The site on the mini-circle protein poses a problem of mixed chemistry. Much of it is loop, where backbone groups and glutamine side chains offer hydrogen bonds, while prolines, alanines and valines supply only small nonpolar patches. A binder must cover those patches and also replace the water it strips from the polar groups between them. Nothing here rests on measurement: every structure and every effect on binding is computed.

Target sequence: MPSTTRRRDRRRDTPPPRTGGDETETLRGFLDYLRTSIAAKTEGAPEPQVRTAAVPSGTNPLGLLNHLTFVERSMFLGDDVTDWQATFQAAPTDSVAEVVARYRNAVRQANVVLDGCADLGAPVPRPRSDRPAPSVRWALTHMIEETGRHAGHADILRELVDGTTGR

Starting design, a two-helix minibinder of 73 residues: DDDDDFEGSTPEQTVRFRENQIEDTTANIGRVLEMLESPDSGGRPQLERLLGINRRQLAIAQAKLREAEAAAQ

A model of the two together, with the target as the first chain:
């Protein structure tokens, strides 16, 4: 049953504490901070700026979140992606709310997988894939790197479109 | 196999990507033009900037589509 009250999702509008966390808490804390940040930036951006490509590659903030949705699902749920380039562009008919909701849902499902992981050295427990699953440590570290990198891309793209400095 | 984590799309996949980019950019142009017709468009300079950006990106996407179509032949 989906909750009719808002689940108490952890508020990740600040980075995790500098001390007191074990490795899992620290890695998940940084990832959750970044996940929260890029979703909020995308949700808060107006149309059409959020889907405006100011660079020749076609990259735009909504497309970056759409891409990260596929990365989350591929990494933790084992989804196959046949065309990674296409994931950088949300469908023209997708609303911002729909893309954000899909991202947050992928994050929730990824966190269910991570909640079952006690050993960072063990492979991510996901359905079959043509590729061996990475270790949980590798997966968390990779997601931190990629989510952070794309958060930075989104900031620059917004600045190019509306002339404001990103945060 | 790690070397294959990003080899890029096939020409046929790139054609579809550029077609979608053109569709999205065209929709954005239409949306901005409608906003510019509003009597309350207090953000006119920003809207005119967005129009220029989208028109430039449309032209680039159209050129990239032609390149991808040639590669897919």
């Amino acid at each position: 049953m989906p909750s009719t009250t808002r689940r108490r999702d952890r508020r990740r509008d600040t980075p995790p504490p500098r001390t007191g966390g074990d490795e899992t808490e620290t890695l998940r804390g940084f990832l959750d901070y970044l996940r929260t940040s890029i979703a909020a930036k995308t949700e808060g951006a107006p149309e059409p700026q959020v889907r405006t490509a100011a660079v020749p590659s076609g990259t735009n903030p909504l497309g970056l979140l759409n891409h990260l949705t596929f990365v989350e699902r591929s990494m933790f749920l084992g989804d196959d992606v046949t065309d990674w380039q296409a994931t950088f562009q949300a469908a023209p008919t997708d609303s911002v709310a729909e893309v954000v909701a899909r991202y947050r849902n992928a994050v929730r499902q990824a966190n269910v997988v991570l909640d079952g992981c006690a050993d960072l050295g063990a492979p991510v427990p996901r359905p079959r894939s043509d590729r061996p699953a990475p270790s949980v440590r590798w997966a968390l570290t990779h997601m931190i790197e990629e989510t952070g990198r794309h958060a930075g891309h989104a900031d620059i793209l917004r600045e190019l479109v509306d002339g404001t400095t990103g945060r | 196999d790690d070397d294959d984590d990003f080899e890029g799309s096939t020409p046929e996949q790139t054609v579809r990507f550029r077609e979608n980019q053109i569709e999205d950019t065209t929709a954005n142009i239409g949306r901005v033009l409608e906003m510019l017709e509003s009597p309350d468009s207090g953000g006119r300079p920003q809207l005119e900037r967005l129009l220029g950006i989208n028109r430039r990106q449309l032209a680039i996407a159209q050129a990239k589509l032609r390149e991808a179509e040639a590669a897919a032949q």

All mutations are in the binder, and each variant is made from the running best, initially the starting design.

## Variant 1: positions 8, 24 and 50

The mutations are Gly8 to Asn, Asp24 to Asn and Leu50 to Ile. Gly8, in the N-terminal loop, has no lasting contact, Asp24 in helix 1 grazes target Gln89 and Pro92, and Leu50 in helix 2 rests on target Pro48, Gln49 and Val161. Relative to the running best, the three make a better predicted binder and are carried forward.

Asn24 hydrogen-bonds to target Gln89 and the Ala90 backbone and lies against Pro92. Ile50 keeps target Gln49 and Val161, while Asn8 stays free. The amide at 24 is a plausible contributor because it can donate hydrogen bonds where aspartate cannot, though its effect is not isolated.

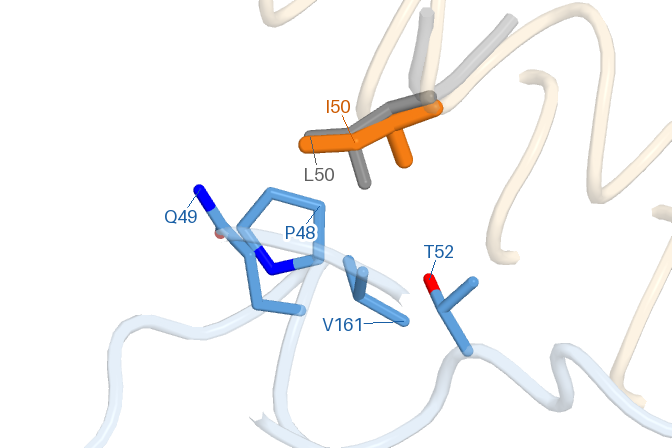
Leu50 to Ile, with the old side chain gray, the new one orange, and target Pro48, Gln49, Thr52 and Val161 blue. Dashes in these pictures mark polar contacts in a single prediction; the discussion ignores those that don't recur across predictions.

## Variant 2: positions 17, 21 and 49

This variant combines Phe17 to Met, Gln21 to Asn and Arg49 to Lys. In helix 1, Phe17 covers target Gln85 and Gln89, and Gln21 also meets Gln89. Arg49 in helix 2 hydrogen-bonds to the target backbone at Leu160 and Val161. The mutations make predicted binding much weaker and are dropped.

The binder docks differently, with Met17 against target Phe70, Ala86 and Thr87, Asn21 still at Gln89, and Lys49 disengaged. Losing the flat ring over the glutamines may be what unseats it.

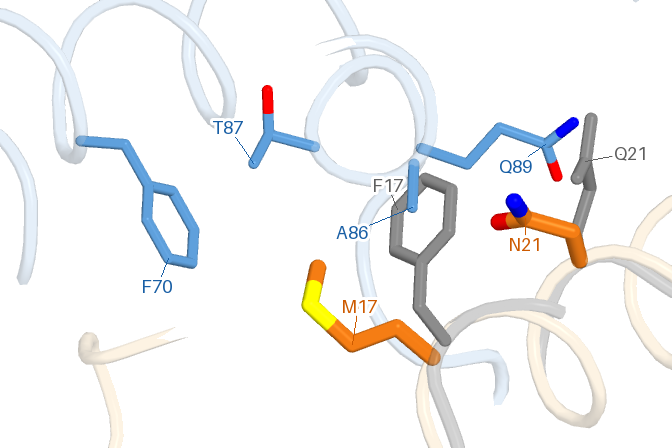
Phe17 to Met and Gln21 to Asn near target Phe70, Ala86, Thr87 and Gln89, with the old binder laid onto the new pose.

## Variant 3: positions 28 and 31

Asn28 to Asp and Arg31 to Glu both lie in helix 1. Asn28 hydrogen-bonds to target Thr52 and the Pro48 backbone. Arg31 lies against target Arg51, despite their shared charge, and bonds to the Pro92 backbone. Compared with the running best, predicted binding is judged far worse, and neither mutation is kept.

No reliable binding arrangement emerges. Acids near target Arg51 might look attractive, but both replace hydrogen-bond donors, which probably suit the nearby backbone carbonyls better.

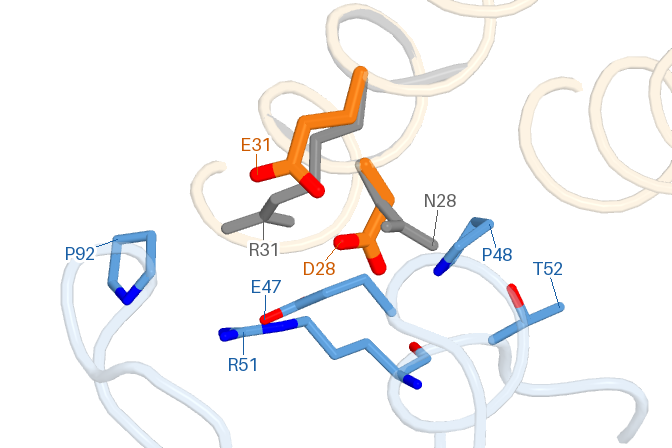
Asn28 to Asp and Arg31 to Glu, laid onto the earlier pose beside target Pro48, Arg51, Thr52 and Pro92.

## Variant 4: positions 3, 21 and 28

The mutations are Asp3 to Leu, Gln21 to Arg and Asn28 to Ser. Loop residue Asp3 sits near the like-charged target Glu146, Gln21 touches target Gln89, and Asn28 bonds to target Pro48 and Thr52. The result is a far poorer predicted binder than the running best and is set aside.

Its placement on the target is uncertain. Serine may be too short to replace Asn28, or arginine too bulky at 21.

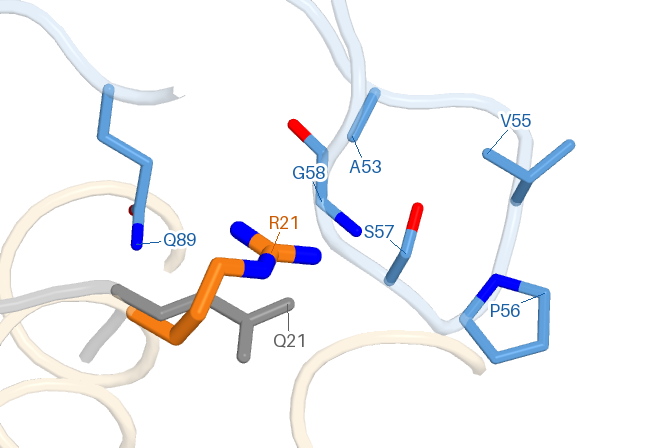
Gln21 to Arg, with target Pro56, Ser57, Gly58 and Gln89.

## Variant 5: positions 1, 6 and 49

Here Asp1 to Arg joins Phe6 to Asn and Arg49 to Ile. In the loop, Asp1 forms a salt bridge with target Arg131 and Phe6 rests on target Gln85 and Phe88, while Arg49 bonds to the target backbone. The mutations leave predicted binding about the same, so the running best stands.

Arg1 only brushes target Arg149, and Asn6 and Ile49 find no stable partner. The lost contacts appear dispensable, unless opposing effects cancel.

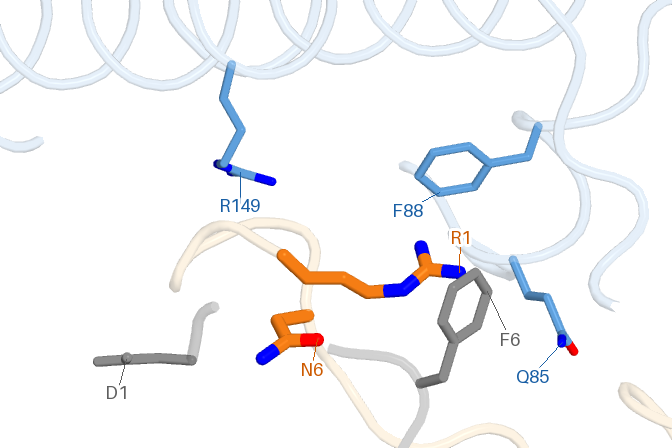
Asp1 to Arg and Phe6 to Asn with target Gln85, Phe88 and Arg149, the old binder laid onto the new pose.

## Variant 6: position 3

Asp3 to Ser replaces the loop acid beside target Glu146. Set against the running best, its computed binding is judged equivalent, and it is not adopted.

Ser3 hydrogen-bonds to target Glu146 and touches Trp84, and binder Asp2 gains a salt bridge to target Arg131. These tidier contacts bring no clear benefit, perhaps because the chain end is mobile and well hydrated.

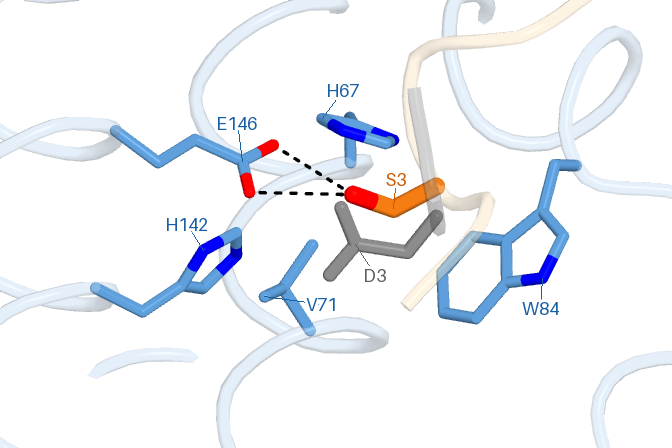
Asp3 to Ser, with target Trp84, His142 and Glu146.

## Variant 7: positions 2 and 28

Asp2 to His changes a loop residue that skims target His142, and Asn28 to Trp replaces the amide bonded to target Pro48 and Thr52. Relative to the running best, the pair makes a much poorer predicted binder and is discarded.

His2 lies against target Trp84 and Trp28 against target Arg51, without the former hydrogen bonds. A large ring probably cannot substitute for a compact polar group at 28, although His2 may share the blame.

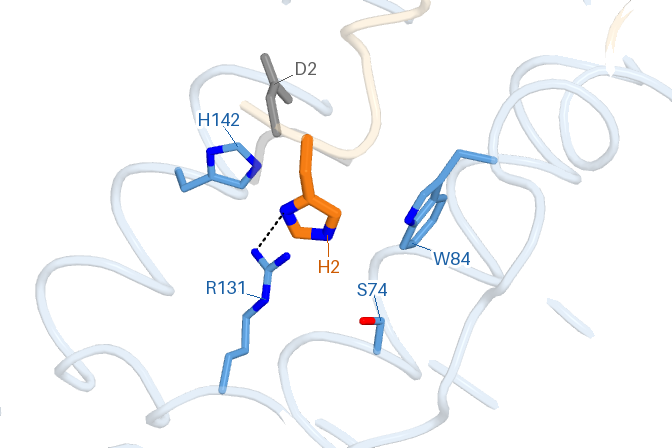
Asp2 to His, with target Ser74, Trp84, Arg131 and His142.

## Variant 8: positions 6, 17 and 31

The mutations are Phe6 to Met, Phe17 to Asp and Arg31 to Lys. Both rings touch target Gln85, with Phe6 also at target Phe88 and Phe17 at target Gln89, while Arg31 spans target Arg51 and Pro92. Together they make predicted binding far weaker, and none is retained.

The model cannot place this binder with confidence. Exchanging the ring at 17 for a small acid that is costly to dehydrate is one likely cause.

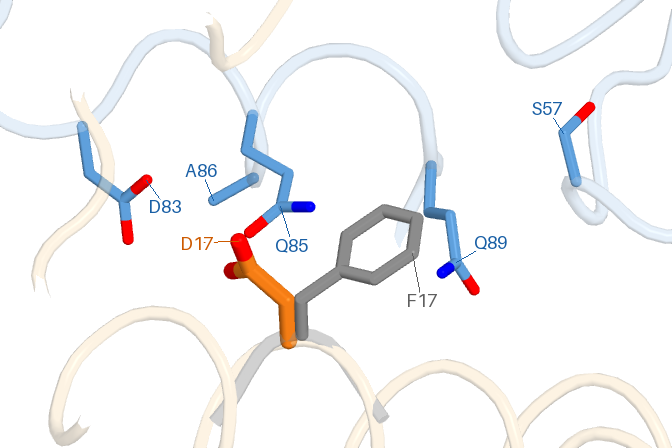
Phe17 to Asp, laid onto the earlier pose beside target Asp83, Gln85, Ala86 and Gln89.

## Variant 9: position 31

Arg31 to Thr shortens the side chain that lies along target Arg51 and reaches the Pro92 backbone. Against the running best, predicted binding is judged worse, so arginine stays.

Thr31 touches target Pro48 instead, binder Met35 loses its contact with that proline, and binder Asn28 trades its hydrogen bonds for one to the target Arg51 backbone. Arginine's reach seems to outweigh any charge repulsion here.

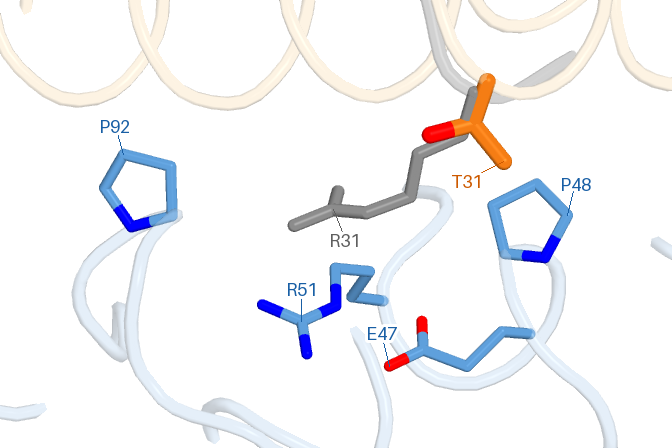
Arg31 to Thr, with target Glu47, Pro48, Arg51 and Pro92.

## Variant 10: positions 13 and 50

Gln13 to Tyr is paired with Ile50 to Leu. Gln13, early in helix 1, hydrogen-bonds to the target Thr82 backbone and touches Asp83, while Ile50 meets target Gln49 and Val161. The pair makes a far poorer predicted binder than the running best and is dropped.

No dependable complex is modelled. Since the starting design accommodates Leu50, suspicion falls more on Tyr13, but the two effects cannot be separated.

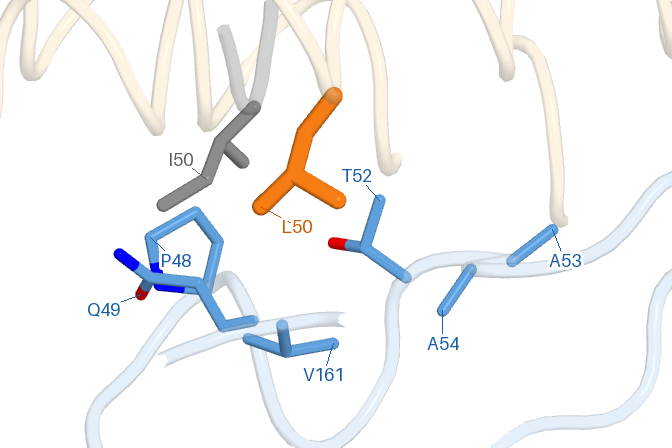
Ile50 to Leu, with target Pro48, Gln49, Thr52 and Val161.

## Variant 11: positions 3, 17 and 24

This variant carries Asp3 to Ile, Phe17 to Lys and Asn24 to Val. Asp3 neighbours target Glu146, Phe17 covers target Gln85 and Gln89, and Asn24 bonds to target Gln89 and Ala90. The mutations make expected binding much weaker and are not kept.

The docking is unresolved. Valine's side chain cannot form the hydrogen bonds of Asn24, and lysine lacks the broad face of Phe17, so either could be responsible.

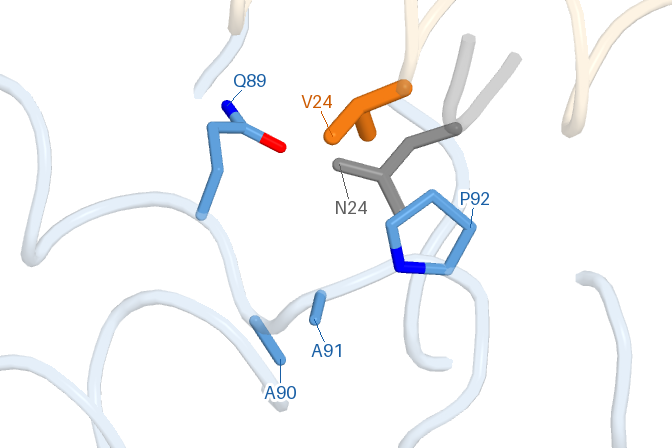
Asn24 to Val, with target Gln89, Ala90, Ala91 and Pro92.

## Variant 12: position 17

Phe17 to Lys now comes alone, replacing the ring over target Gln85 and Gln89. Compared with the running best, its modelled binding is judged far worse, and phenylalanine remains.

Lys17 hardly reaches target Gln85, the binder shifts, and binder Gln13 loses target Thr82 and Asp83. This single mutation suffices for a large loss, which suggests that the ring helps seat this end of helix 1.

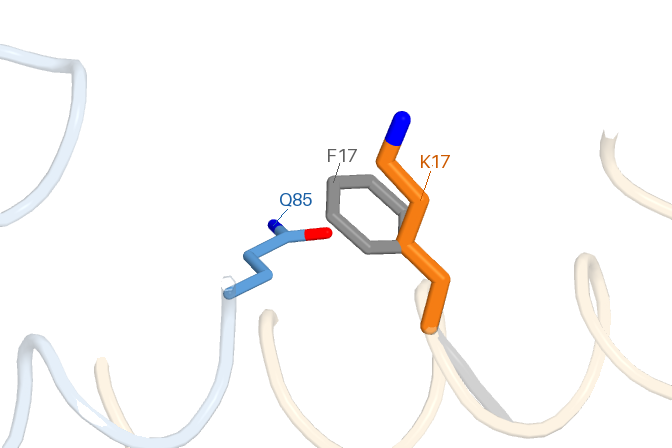
Phe17 to Lys beside target Gln85, with the old binder laid onto the new pose.

## Variant 13: position 54

Asn54 to Trp replaces a helix 2 amide that hydrogen-bonds to target Thr52. Relative to the running best, it makes a poorer predicted binder and is left behind.

The binder adopts another pose, with Trp54 against target Cys117 and Pro125 and bonded to the Pro123 backbone. The indole probably fits badly at the original site, so the new contacts may reflect displacement.

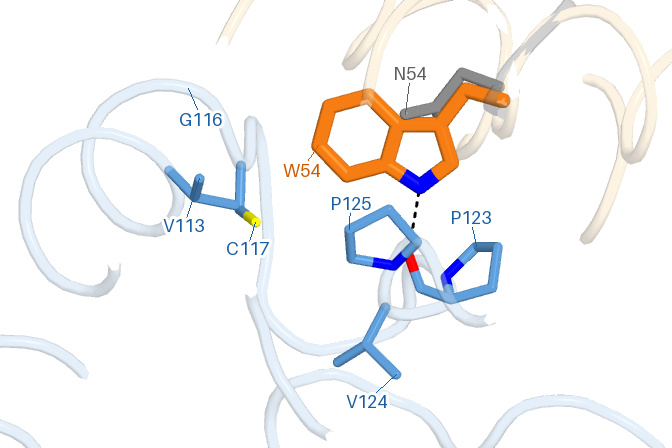
Asn54 to Trp near target Cys117, Pro123 and Pro125, with the old binder laid onto the new pose.

## Variant 14: positions 4 and 6

Asp4 to Arg and Phe6 to Ile both lie in the loop. Asp4 forms a salt bridge with target Arg149 but is also close to Glu146, and Phe6 rests on target Gln85 and Phe88. The mutations make predicted binding stronger, and both enter the running best.

Ile6 keeps the same partners, Arg4 has no persistent contact, and binder Arg49 loses its bond to target Leu160. The contacts do not explain the gain.

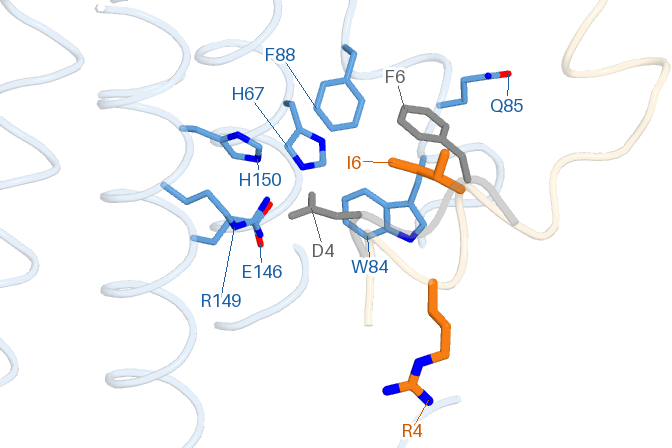
Phe6 to Ile and Asp4 to Arg, with target Gln85, Phe88, Glu146 and Arg149.

## Variant 15: position 64

Lys64 to Leu alters a helix 2 residue resting on target Pro56. Weighed against the running best, its predicted binding is judged better, and it is carried forward.

Leu64 itself only grazes that proline. Elsewhere, binder Gln21 gains a bond to the target Pro56 backbone and contact with Gly58, while binder Asn28 exchanges its bonds for one to the target Arg51 backbone. The benefit may be indirect, through a small adjustment of the helices.

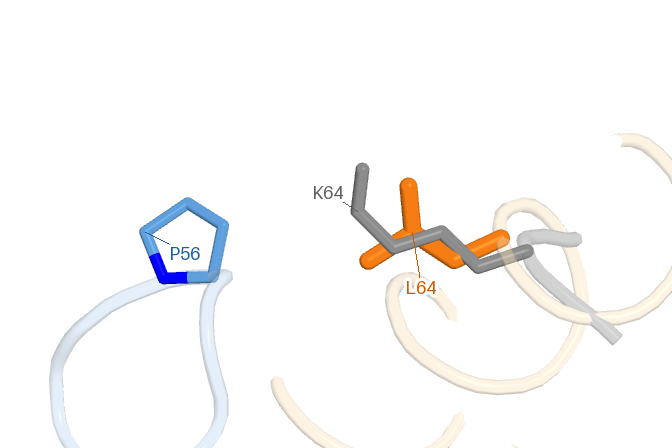
Lys64 to Leu, with target Pro56.

## Variant 16: positions 17 and 57

Phe17 to His comes with Gln57 to Ile. Phe17 now covers target Gln85, Ala86 and Gln89, and Gln57 in helix 2 bonds to the target backbone at Ala53 and Val55. The pair makes computed binding weaker and is not adopted.

His17 still touches target Gln85 and bonds to the Ser57 backbone, while Ile57 lies on target Ala54 and Val55. Reduced ring coverage, lost backbone bonds at 57, or both could account for the decline.

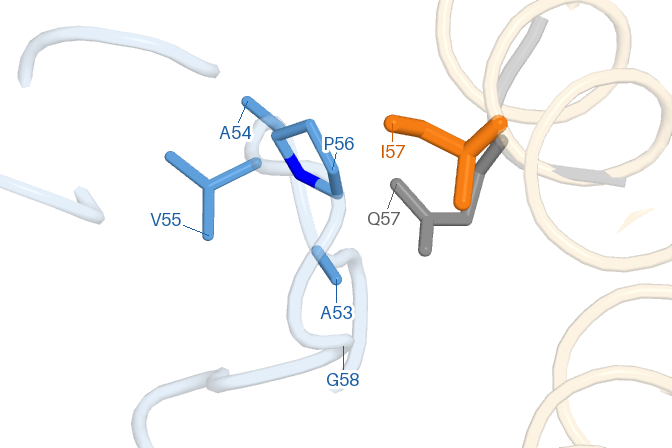
Gln57 to Ile, with target Ala53, Ala54, Val55 and Pro56.

## Variant 17: positions 7, 28 and 46

The mutations are Glu7 to Gly, Asn28 to Val and Gln46 to Leu. Loop residue Glu7 has no regular partner, Asn28 touches target Arg51 and bonds to its backbone, and Gln46 in helix 2 skims target Gln49, Val161 and Asp162. They make a much poorer predicted binder than the running best and are discarded.

Gly7 stays free, Leu46 meets target Asp162, and Val28 touches target Arg51 without the hydrogen bond. Every variant replacing Asn28 fares badly, which implicates its amide, although none changes it alone.

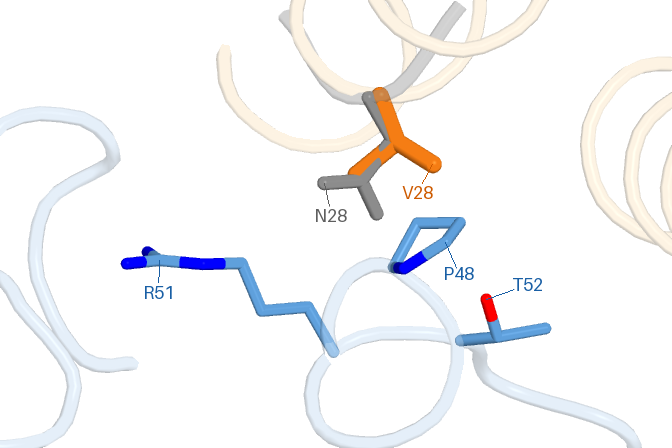
Asn28 to Val, with target Pro48, Arg51 and Thr52.

## Variant 18: positions 9, 35 and 48

This variant combines Ser9 to Gly, Met35 to Lys and Glu48 to Leu. Ser9 in the loop brushes target Gln85, Met35 in helix 1 rests on target Pro48, and binder Glu48 in helix 2 has no lasting contact. The mutations make predicted binding stronger, and all are kept.

Lys35 hydrogen-bonds to the target Glu47 backbone, while Gly9 and Leu48 add no contacts. The loop rearranges: binder Arg4 bonds to target His142, and binder Ile6 leaves target Trp84 and gains Ser57 and Thr59. Either the lysine's bond or glycine's flexibility could contribute.

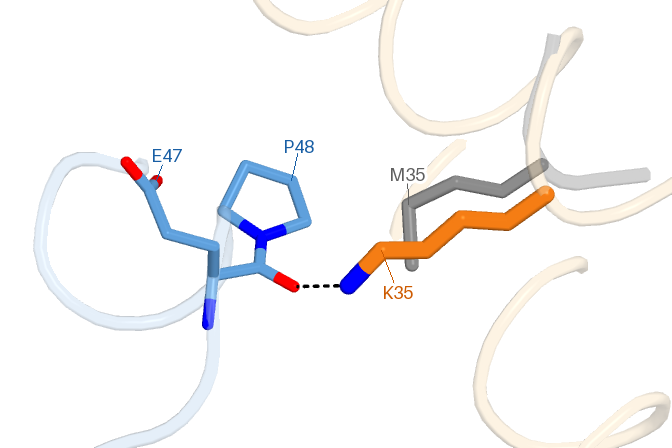
Met35 to Lys, with target Glu47 and Pro48.

## The resulting design

The overall best is variant 18, which also carries the mutations of variants 1, 14 and 15 and is predicted to bind far better than the start, with a confidently modelled interface.

Its sequence: DDDRDIENGTPEQTVRFRENQIENTTANIGRVLEKLESPDSGGRPQLLRILGINRRQLAIAQALLREAEAAAQ

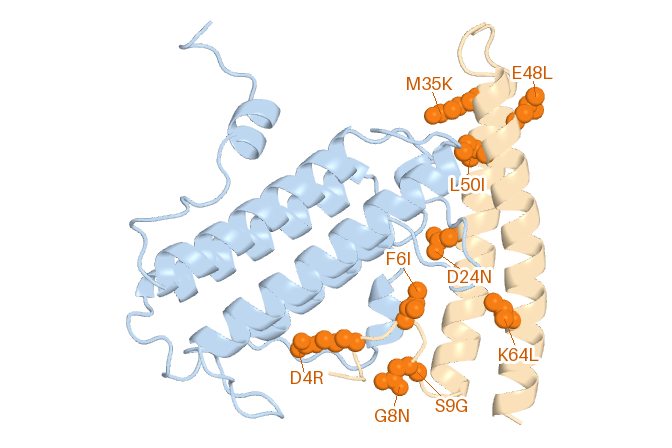
The whole final complex, with the target pale blue, the binder pale orange, and side chains that differ from the start as orange spheres.

## What this target wants

The predictions favor a binder that pairs an aromatic contact with hydrogen-bond donors aimed at the target backbone. The firmest evidence, from single mutations, supports Phe17 over target Gln85 and Gln89, a long Arg31 reaching target Pro92, and a compact Asn54 at target Thr52. Leucine is also favored over lysine at 64, apparently for indirect reasons.

Combined mutations suggest keeping amides at binder positions 13, 24, 28 and 57, all of which bond to the target backbone. In the final model, binder Ile50, Ile53 and Ile60 provide nonpolar cover around target Val161, Ala54 and Pro56. The N-terminal loop tolerates more change, and its individual contacts are a poor guide to predicted affinity.

The predictions argue against giving up the phenyl ring at 17, placing tryptophan at 28 or 54, exchanging backbone-bonding amides for nonpolar groups, and introducing acids at 28 and 31 merely because target Arg51 is near.